Antibody swaps against an ABM domain protein

The target is an ABM domain-containing protein from the Bacteroidota/Chlorobiota group.

Target sequence: MNRILFQINYDVFPDKREEYIQTIKELESYMRSHTDHNYMVVEDKNKTNSFTEVYILKDEAEFDGMEDEMDDTIYSLTTKILSQYVVDGKTRYSTFYEVN

Starting antibody Fv, numbered sequentially along each chain: VH: DVQLQESGPSLVKPSQTLSLTCSVTGDSGSFLYFSWIRKFPGNRLEYMGYVGLLGKTGYNPSLKSRISITRDTSKNQYYLDLNSVTTEDTATYYCANEYQGYWGQGTLVTVSA VL: DIVLTQSPATLSVTPGNSVSLSCRASQSVGDLLHWYQQKSHESPRLLIKAADMRASGIPSRFSGSGSGTDFTLSINSVETEDFGMYFCQQLEQLPPTFGGGTKLEIK

Computed backbone of the complex, before any changes:
């Protein structure tokens, strides 16, 4: 089974950095309590305020089921991040298969 | 930049299926969630439904028995099918990305005998 | 689904005067409420995001306030280009529903 790496990258306004970090930590904590996904949030070493949400999923079935775990809490926290903290609300995503 | 463009027929007969396409160009970040919204002649907006990255849909309950929203990732296109239309379905139809606030220019569809 | 009720349905105003438009939610939406302007034959234009944040390029005469269930869009010194429809939308939960709209028209 090939694992799947799914990434969501965006830029955060410098003056919203602290609010963003508090909100993304709340989302991370909620996801840890309500999902089994291997999830982390990282910042680009060479670009301050460029953040990436990283999911490592065990197989295609877990990836296909990601959207089924969307609830009102995850939706509202994600909407808050994208509408208030993310430059232009602009996100970039990518999906990779592990090479075996 | 992301651009959204609706296409499809401007005239549909009652009892037929209304089929529309939304074509998306530009930055790929705009396709996490994709929505169809319509505006009636009385200037009321109605949220019709969405399709997510992985194909999960959520529909307005008032349309649930008649609506289908799908996507084709290889073409970066999103589709609306509304079955069994009546004159009450005459509206301007928009595709939109709720996360980023992008809207298509809209397409007027008239349902008339 | 969260129901948004906008009032009044129609608001007639003489240019130069100020107005306030109301949006009330059937349950709390926190601050996740957007305001749009829509003129005839145009796509909706985002005015205010997150209850009180003016979108890029929006004149300072537009302002938003409120949280929870009660929200207000204020237009200070209405100009002739401001006439049209105004909608609120909640983004607290799926589906992200719209209000019924307020028509701003010349008195």
């Amino acid at each position: 089974m090939n694992r799947i790496l799914f990434q969501i990258n965006y830029d955060v306004f410098p003056d919203k950095r602290e609010e963003y970090i508090q909100t993304i930590k709340e989302l991370e904590s909620y996801m840890r309590s309500h999902t089994d996904h291997n999830y982390m949030v990282v910042e680009d070493k060479n670009k301050t305020n460029s953040f990436t949400e990283v999911y490592i999923l065990k197989d295609e079935a877990e990836f296909d089921g990601m959207e089924d775990e969307m609830d009102d809490t995850i939706y509202s926290l994600t909407t808050k991040i994208l509408s208030q903290y993310v430059v232009d609300g602009k996100t970039r995503y990518s999906t990779f298969y592990e090479v075996n | 930049d992301v651009q959204l463009q609706e296409s499809g027929p401007s005239l549909v007969k009652p009892s037929q299926t209304l089929s529309l396409t939304c074509s998306v160009t530009g930055d790929s970040g705009s396709f996490l969630y994709f929505s169809w919204i319509r505006k009636f002649p009385g200037n009321r907006l109605e949220y019709m439904g969405y399709v997510g990255l992985l194909g999960k849909t959520g529909y307005n309950p008032s349309l649930k028995s008649r609506i289908s929203i799908t996507r084709d990732t290889s073409k970066n296109q999103y589709y609306l099918d509304l079955n069994s239309v009546t004159t009450e379905d005459t509206a301007t139809y928009y595709c939109a990305n709720e996360y980023q606030g992008y809207w298509g220019q809209g397409t007027l569809v008239t349902v008339s005998a | 689904d969260i129901v948004l009720t906008q009032s009044p349905a129609t608001l007639s105003v003489t240019p130069g005067n100020s107005v306030s438009l109301s949006c009330r939610a059937s349950q709390s939406v926190g601050d996740l409420l957007h305001w749009y302007q829509q003129k005839s034959h145009e796509s909706p234009r985002l005015l205010i995001k997150a209850a009180d944040m003016r979108a890029s390029g929006i004149p300072s005469r537009f302002s938003g306030s409120g949280s929870g269930t009660d929200f207000t869009l204020s237009i200070n010194s209405v100009e002739t280009e401001d006439f049209g429809m105004y909608f609120c939308q909640q983004l607290e939960q799926l589906p992200p529903t719209f209000g019924g709209g307020t028509k701003l028209e010349i008195k």

None of these binders has been made or assayed; all structures and binding effects are computed predictions.

Round 1. Problem: Would heavy-chain D27T+L53D hurt predicted binding? D27 forms a salt bridge with target K90, while L53 lies against target F6 and Y93 and hydrogen-bonds through its backbone to target E67. Solution: Yes, badly, so the starting design remains the baseline. No reliable complex emerges. Losing an ion pair and pressing a charge against aromatic rings could each be responsible.

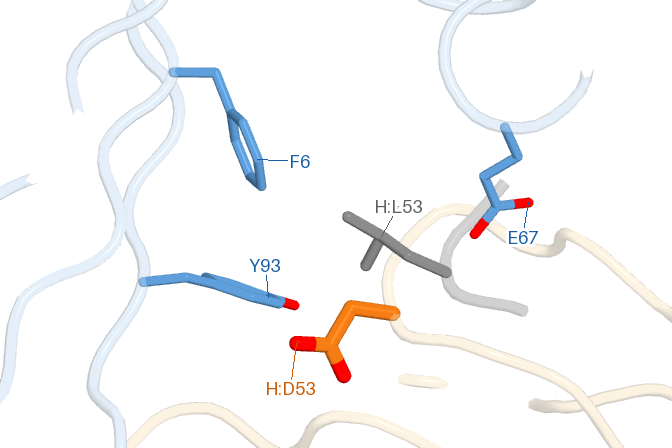
Heavy-chain L53D overlaid on the baseline's pose, with the old side chain gray, the new one orange and target F6, E67 and Y93 blue. These views use one predicted model apiece and draw its polar contacts as dashes; the text follows the consensus of the predictions, so the two can differ.

Round 2. Problem: Is heavy-chain L53R + light-chain P96L predicted to bind more strongly? L53 covers those same aromatic rings, and P96 grazes target Y75. Solution: No, it appears far weaker, with no dependable binding arrangement. The aromatic patch may dislike either charge, though replacing proline could also reshape CDR-L3.

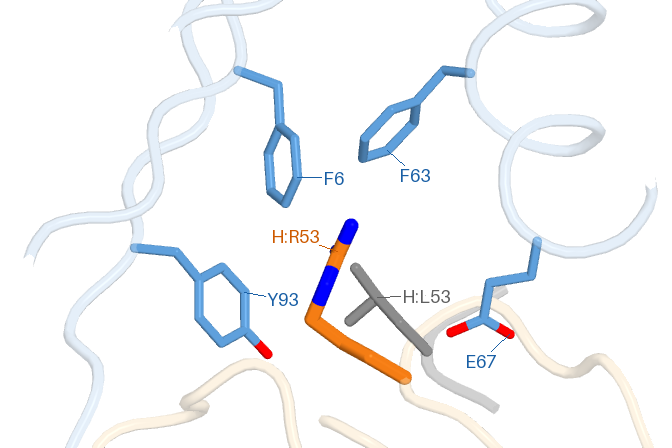
Heavy-chain L53R near target F6, F63, E67 and Y93.

Round 3. Problem: Does heavy-chain G55N + light-chain L94T at least match the baseline? G55 brushes target E67, and L94 rests on target Y75. Solution: No, its predicted binding falls short. T94 still meets Y75, but N55 makes no consistent contact, heavy-chain L54 releases target E67, and heavy-chain L32 leaves target Y93. Glycine may permit a CDR-H2 turn that asparagine disturbs.

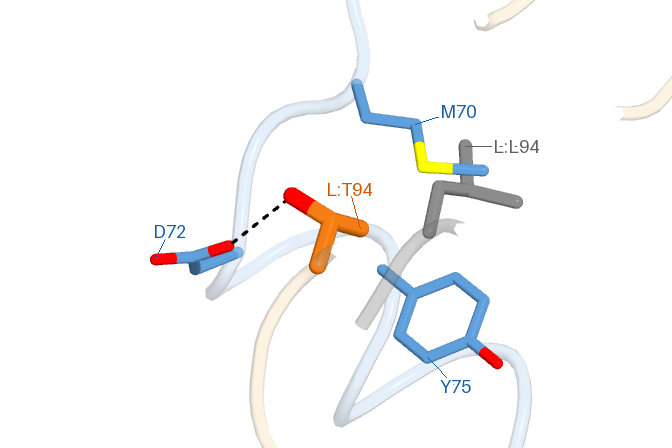
Light-chain L94T near target M70, D72 and Y75.

Round 4. Problem: Does light-chain L32Q+A50L tighten modelled binding? L32 lies along target helix residues S76, T79 and K80, and A50 sits against target Q84. Solution: No, predicted binding is much weaker, and the antibody cannot be placed reliably. Glutamine may weaken a nonpolar contact, or leucine may overfill alanine's space.

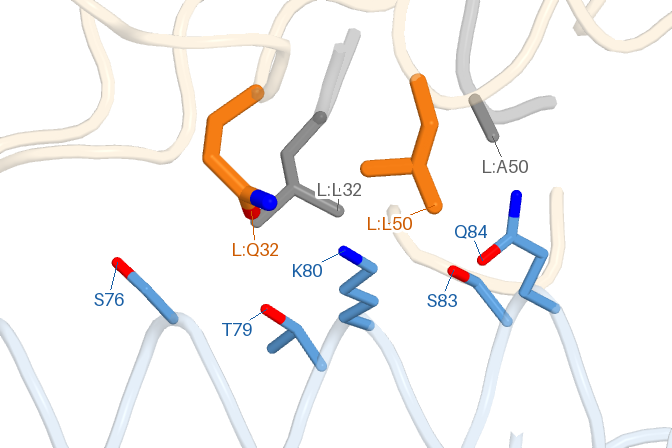
Light-chain L32Q+A50L near target T79, K80 and Q84.

Round 5. Problem: With heavy-chain Q100R + light-chain D31L, would the complex be more or less stable? Q100 contacts target G89 and hydrogen-bonds to its backbone; D31 hydrogen-bonds to target Q84. Solution: More stable, by prediction, and this becomes the baseline. R100 lies along target G89 and K90 despite lysine's like charge, L31 leans on Q84, and heavy-chain Y99 gains a hydrogen bond to target T79. Added surface contact may outweigh the lost bonds, including one from light-chain K49 to target S83.

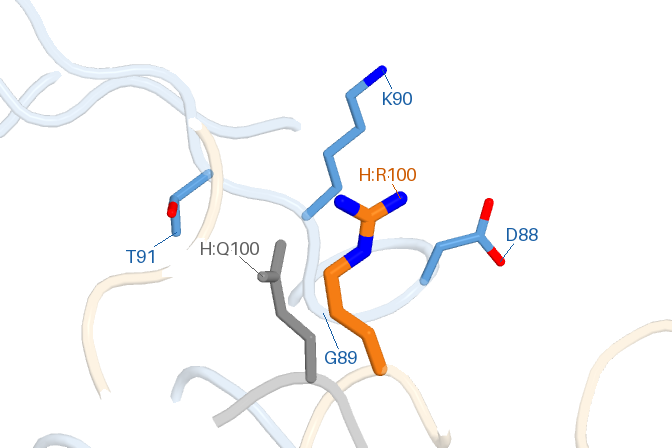
Heavy-chain Q100R near target D88, G89 and K90.

Round 6. Problem: Would heavy-chain S30I+G52Q harm predicted binding? S30 makes a backbone hydrogen bond with target T91, and G52 skims target E67. Solution: Yes, severely. No convincing complex forms. Branched isoleucine might distort CDR-H1, or glutamine's polar tip might lack a partner.

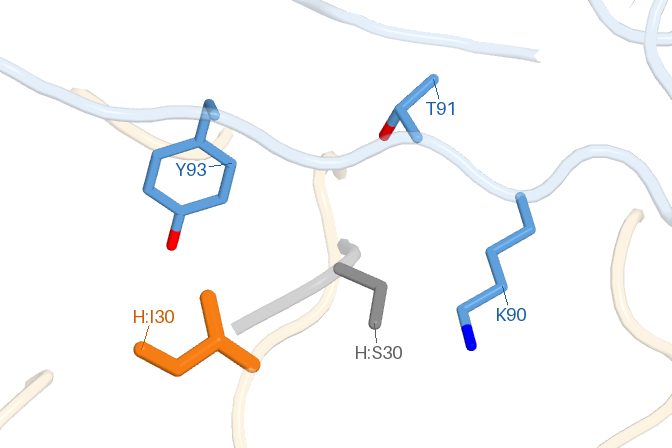
Heavy-chain S30I overlaid on the baseline's pose, near target K90, T91 and Y93.

Round 7. Problem: Is light-chain A50Y+E92L expected to bind more strongly? A50 adjoins target Q84, while E92 only brushes target Y75 and S76. Solution: No, it appears far weaker, and its placement is uncertain. A second larger residue at light-chain 50 suggests crowding against the helix, although E92L could contribute.

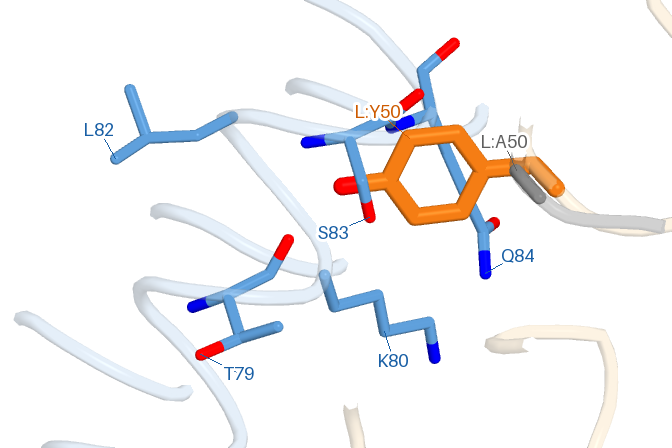
Light-chain A50Y overlaid on the baseline's pose, near target K80, S83 and Q84.

Round 8. Problem: Is heavy-chain L53F + light-chain S56E+L91W at least as good as the baseline? L53 meets target F6 and Y93, S56 grazes target D88, and L91 rests on target T79. Solution: No, it is predicted to fall far short, without a trustworthy complex. Either new ring could be too bulky, and glutamate could repel D88.

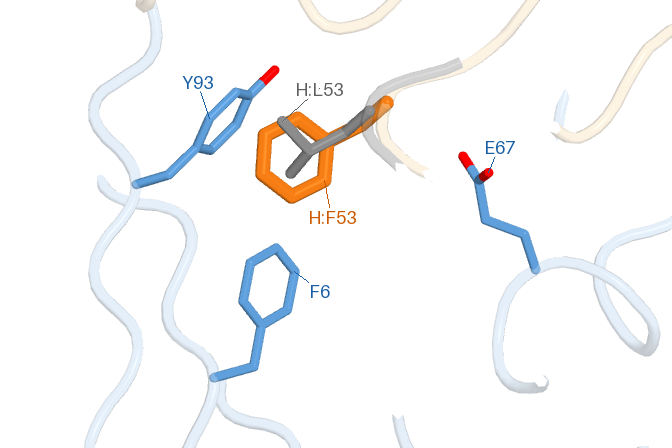
Heavy-chain L53F near target F6, E67 and Y93.

Round 9. Problem: Does heavy-chain G29R+Y33D bind more tightly in the prediction? G29 lightly touches target Y93, and Y33 lies against target M70. Solution: No, it appears much weaker, and no clear binding mode remains. Aspartate puts charge where a ring met methionine, probably a poor trade, while arginine may restrict the loop.

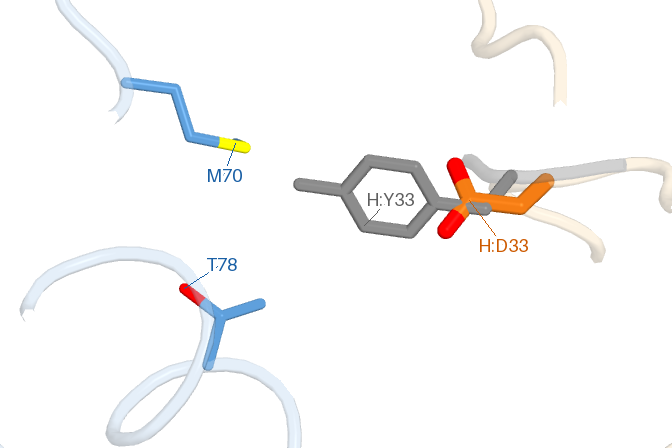
Heavy-chain Y33D overlaid on the baseline's pose, near target M70 and T78.

Round 10. Problem: Would light-chain L31P+S56T make the complex more or less stable? L31 leans on target Q84, and S56 skims target D88. Solution: Predicted stability is about equal, so the baseline stays. Both new residues only graze those partners, suggesting that leucine's contact with Q84 is dispensable.

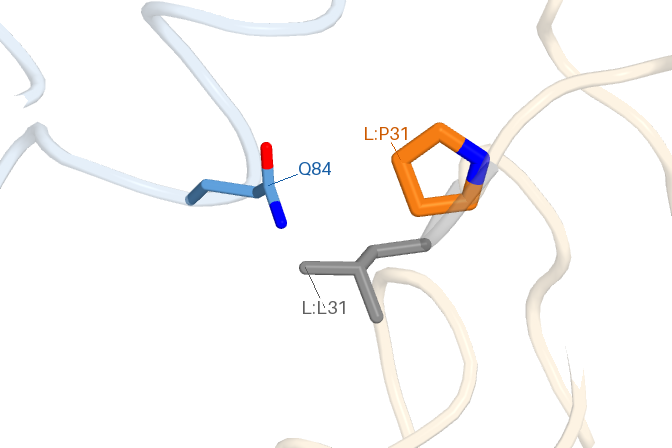
Light-chain L31P beside target Q84.

Round 11. Problem: Would heavy-chain G52L+Y99H hurt predicted binding? G52 has little contact with target E67; Y99 meets target T79 and L82 and hydrogen-bonds to T79. Solution: No, it should help greatly, and both swaps enter the baseline. L52 now presses against E67, while H99 keeps both neighbors without the hydrogen bond. Heavy-chain D27 loses its salt bridge to target K90, and heavy-chain Y33 leaves target M70. Leucine may fill a gap that suits nonpolar atoms better than round 6's glutamine, but the smaller ring could also matter.

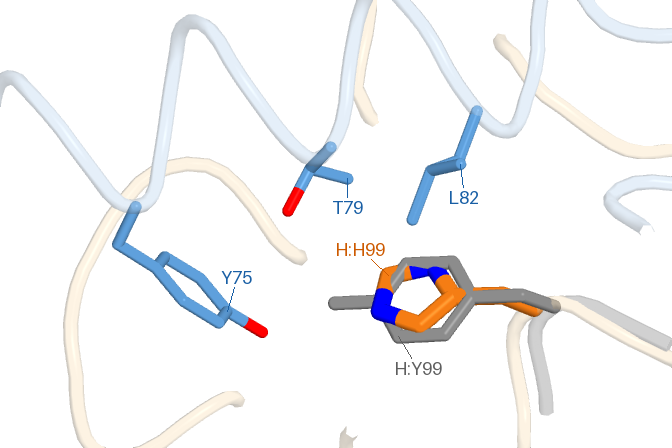
Heavy-chain Y99H near target Y75, T79 and L82.

Round 12. Problem: Is heavy-chain Y33I+Y50R predicted to bind more strongly? Y33 now rests against target Y75, and Y50 brushes target M70. Solution: No, it appears weaker. I33 hardly reaches Y75, R50 only grazes M70 and Y75, and heavy-chain L32 loses target I8 and T91. Despite gains elsewhere, this largely nonpolar patch seems to prefer rings.

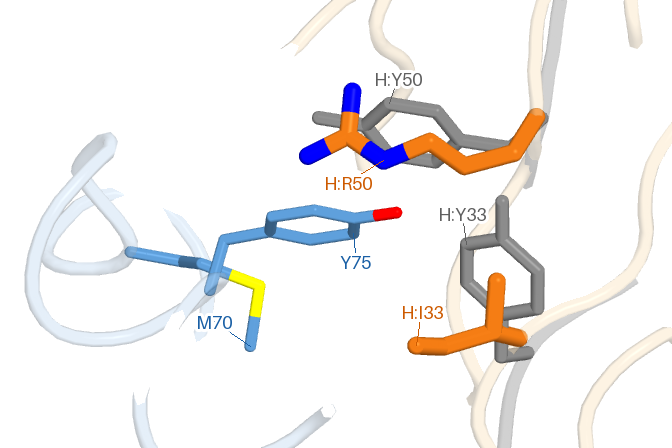
Heavy-chain Y33I+Y50R near target M70 and Y75.

Round 13. Problem: Does heavy-chain K56H + light-chain E92F hold up against the baseline? K56 contacts target E67, including through a backbone hydrogen bond, and E92 hydrogen-bonds to target S76. Solution: Yes, it roughly matches it in predicted binding but is not adopted. H56 keeps the E67 interactions and reaches target D68, while F92 lies against S76. Backbone bonding needs no particular side chain, which may explain the tolerance at heavy-chain 56.

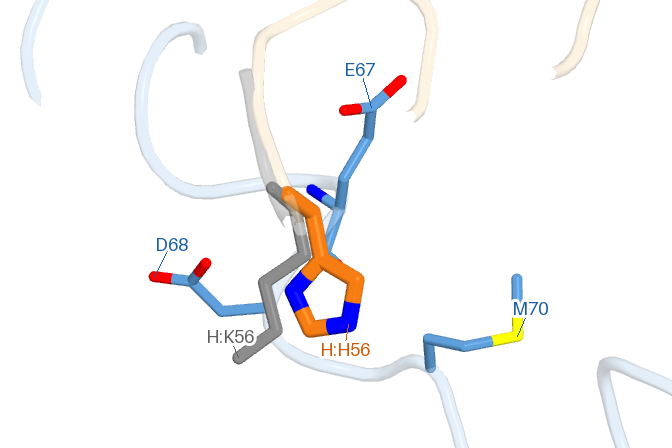
Heavy-chain K56H near target E67, D68 and M70.

Round 14. Problem: Does light-chain L32W+E92S give tighter modelled binding? L32 spans target T79 and K80, and E92 bonds to target S76. Solution: No, predicted binding is far weaker. W32 trades T79 for target Q84, and S92 only skims target D72 and S76. Heavy-chain D27 regains its salt bridge to target K90, to no avail. Tryptophan may sit poorly on the helix, and serine may be too short.

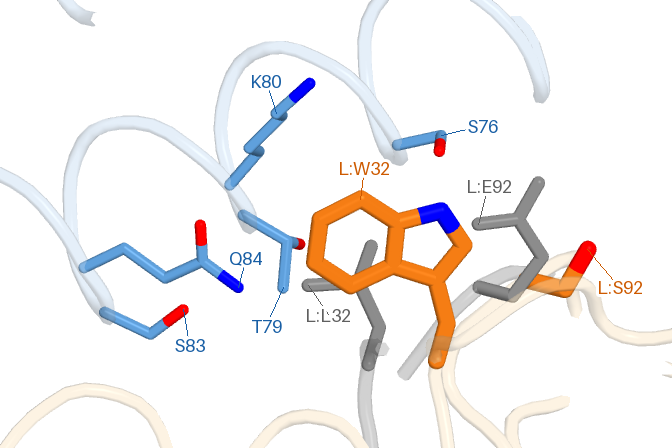
Light-chain L32W+E92S near target S76, T79, K80 and Q84.

Round 15. Problem: Would heavy-chain H99N + light-chain A50Y raise or lower the complex's stability? H99 touches target T79 and L82; A50 nestles against target S83 and Q84. Solution: Predicted stability drops sharply, leaving no credible arrangement. Crowding at light-chain 50 again seems likely, though asparagine also removes a ring from L82.

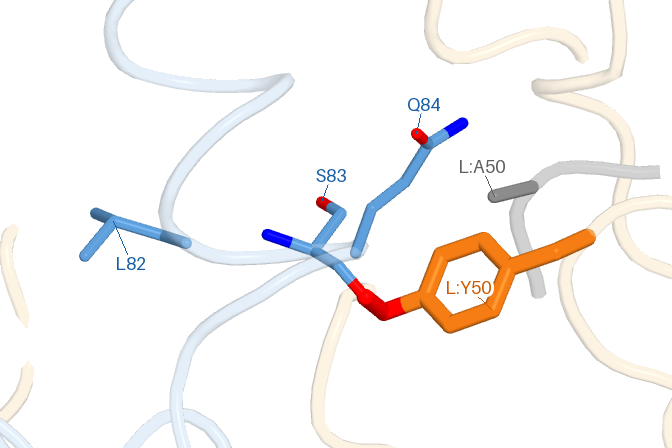
Light-chain A50Y near target L82, S83 and Q84.

Round 16. Problem: Would heavy-chain L32I+L54K hurt predicted binding? L32 contacts target I8, T91 and Y93; L54 contacts target F63, M66 and E67, with a backbone hydrogen bond to E67. Solution: No, likely no real effect, and the baseline stands. I32 loses T91, while K54 keeps leucine's interactions and adds a salt bridge to target D64. Lysine's hydrocarbon stem probably substitutes for leucine, and its gain may be offset as heavy-chain Y33 and H99 lose target Y75 and L82, respectively.

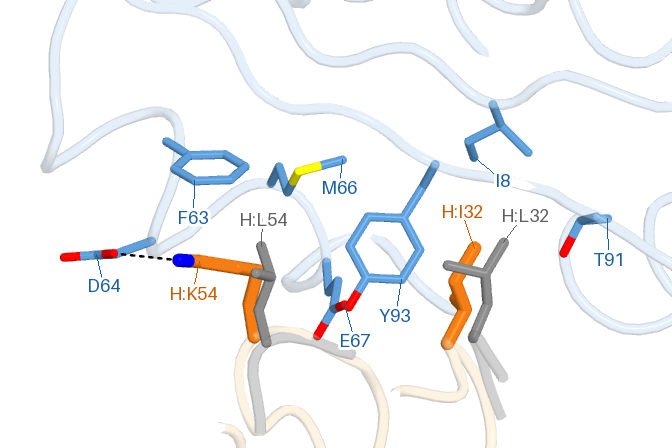
Heavy-chain L32I+L54K near target I8, F63, D64, M66 and Y93.

Round 17. Problem: Is heavy-chain S30V+Y50R + light-chain L91V expected to bind more strongly? S30 grazes target T91 and Y93, Y50 brushes target M70, and L91 rests on target T79. Solution: No, it appears far weaker. V30 and R50 make only glancing contacts, and heavy-chain L32 loses target I8 and T91. V91 keeps T79 and adds a backbone hydrogen bond to target Y75. These modest changes do not explain so large a drop.

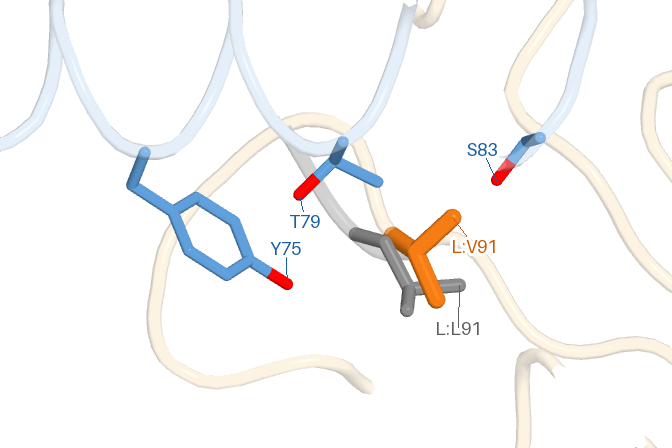
Light-chain L91V near target Y75, T79 and S83.

Round 18. Problem: Does heavy-chain Y33F+G58N + light-chain E92Q at least equal the baseline? Y33 meets target Y75, G58 has no consistent contact, and E92 hydrogen-bonds to target S76. Solution: Yes, it is predicted to surpass it, and all three swaps are kept. F33 reaches target Y75, T78 and L82, Q92 makes a backbone hydrogen bond with S76, and N58 stays uninvolved. Heavy-chain Y50 and L52 settle against target Y75 and M70, respectively, while heavy-chain L32 trades its packing for a backbone bond to target Y93. Dropping the hydroxyl may seat the ring better, though no swap is isolated.

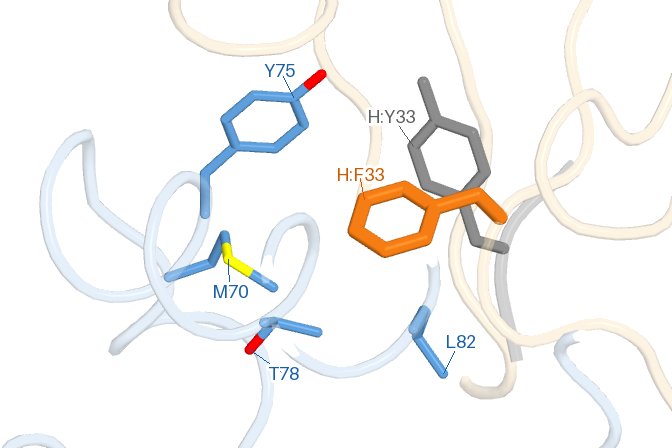
Heavy-chain Y33F near target M70, Y75, T78 and L82.

The best design carries heavy-chain Y33F+G52L+G58N+Y99H+Q100R and light-chain D31L+E92Q. It has a confidently modelled interface and far better predicted binding than the start.

Its sequence: VH: DVQLQESGPSLVKPSQTLSLTCSVTGDSGSFLFFSWIRKFPGNRLEYMGYVLLLGKTNYNPSLKSRISITRDTSKNQYYLDLNSVTTEDTATYYCANEHRGYWGQGTLVTVSA VL: DIVLTQSPATLSVTPGNSVSLSCRASQSVGLLLHWYQQKSHESPRLLIKAADMRASGIPSRFSGSGSGTDFTLSINSVETEDFGMYFCQQLQQLPPTFGGGTKLEIK

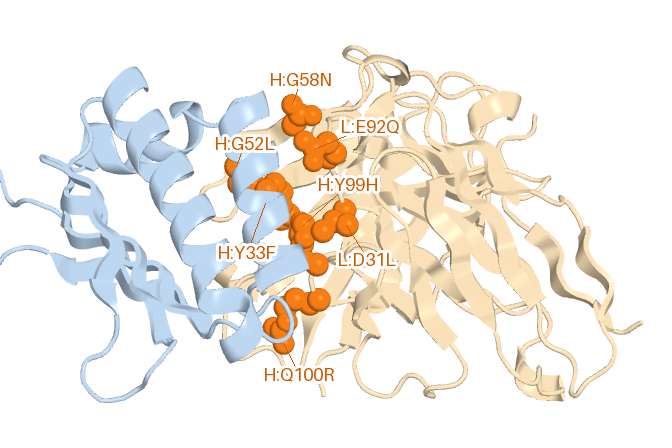
The final complex, with the target pale blue, the binder pale orange and side chains that differ from the start as orange spheres.

What does this target want? With the caution that swaps always came in groups, the predictions favor close-fitting, mostly nonpolar side chains along the target helix from Y75 to Q84: phenylalanine at heavy-chain 33, compact histidine at heavy-chain 99, leucines at light-chain 32, 91 and 94, and small alanine at light-chain 50.

On CDR-H2 they favor heavy-chain Y50 against target Y75, leucine at heavy-chain 52 against target E67 and M70, and leucine at heavy-chain 53 against target F6 and Y93. Heavy-chain 54 takes leucine or lysine across target F63 and M66, and heavy-chain G55 seems to help the loop's backbone bond to target E67. Heavy-chain R100 covers the target's G89 and K90, while light-chain 31 and heavy-chain 56 allow some variety.

The predictions disfavor charge at heavy-chain 33, 50 and 53, branching at heavy-chain 30, and extra bulk at heavy-chain 53 and light-chain 32, 50 and 91. Overall, they favor a snug fit over additional salt bridges.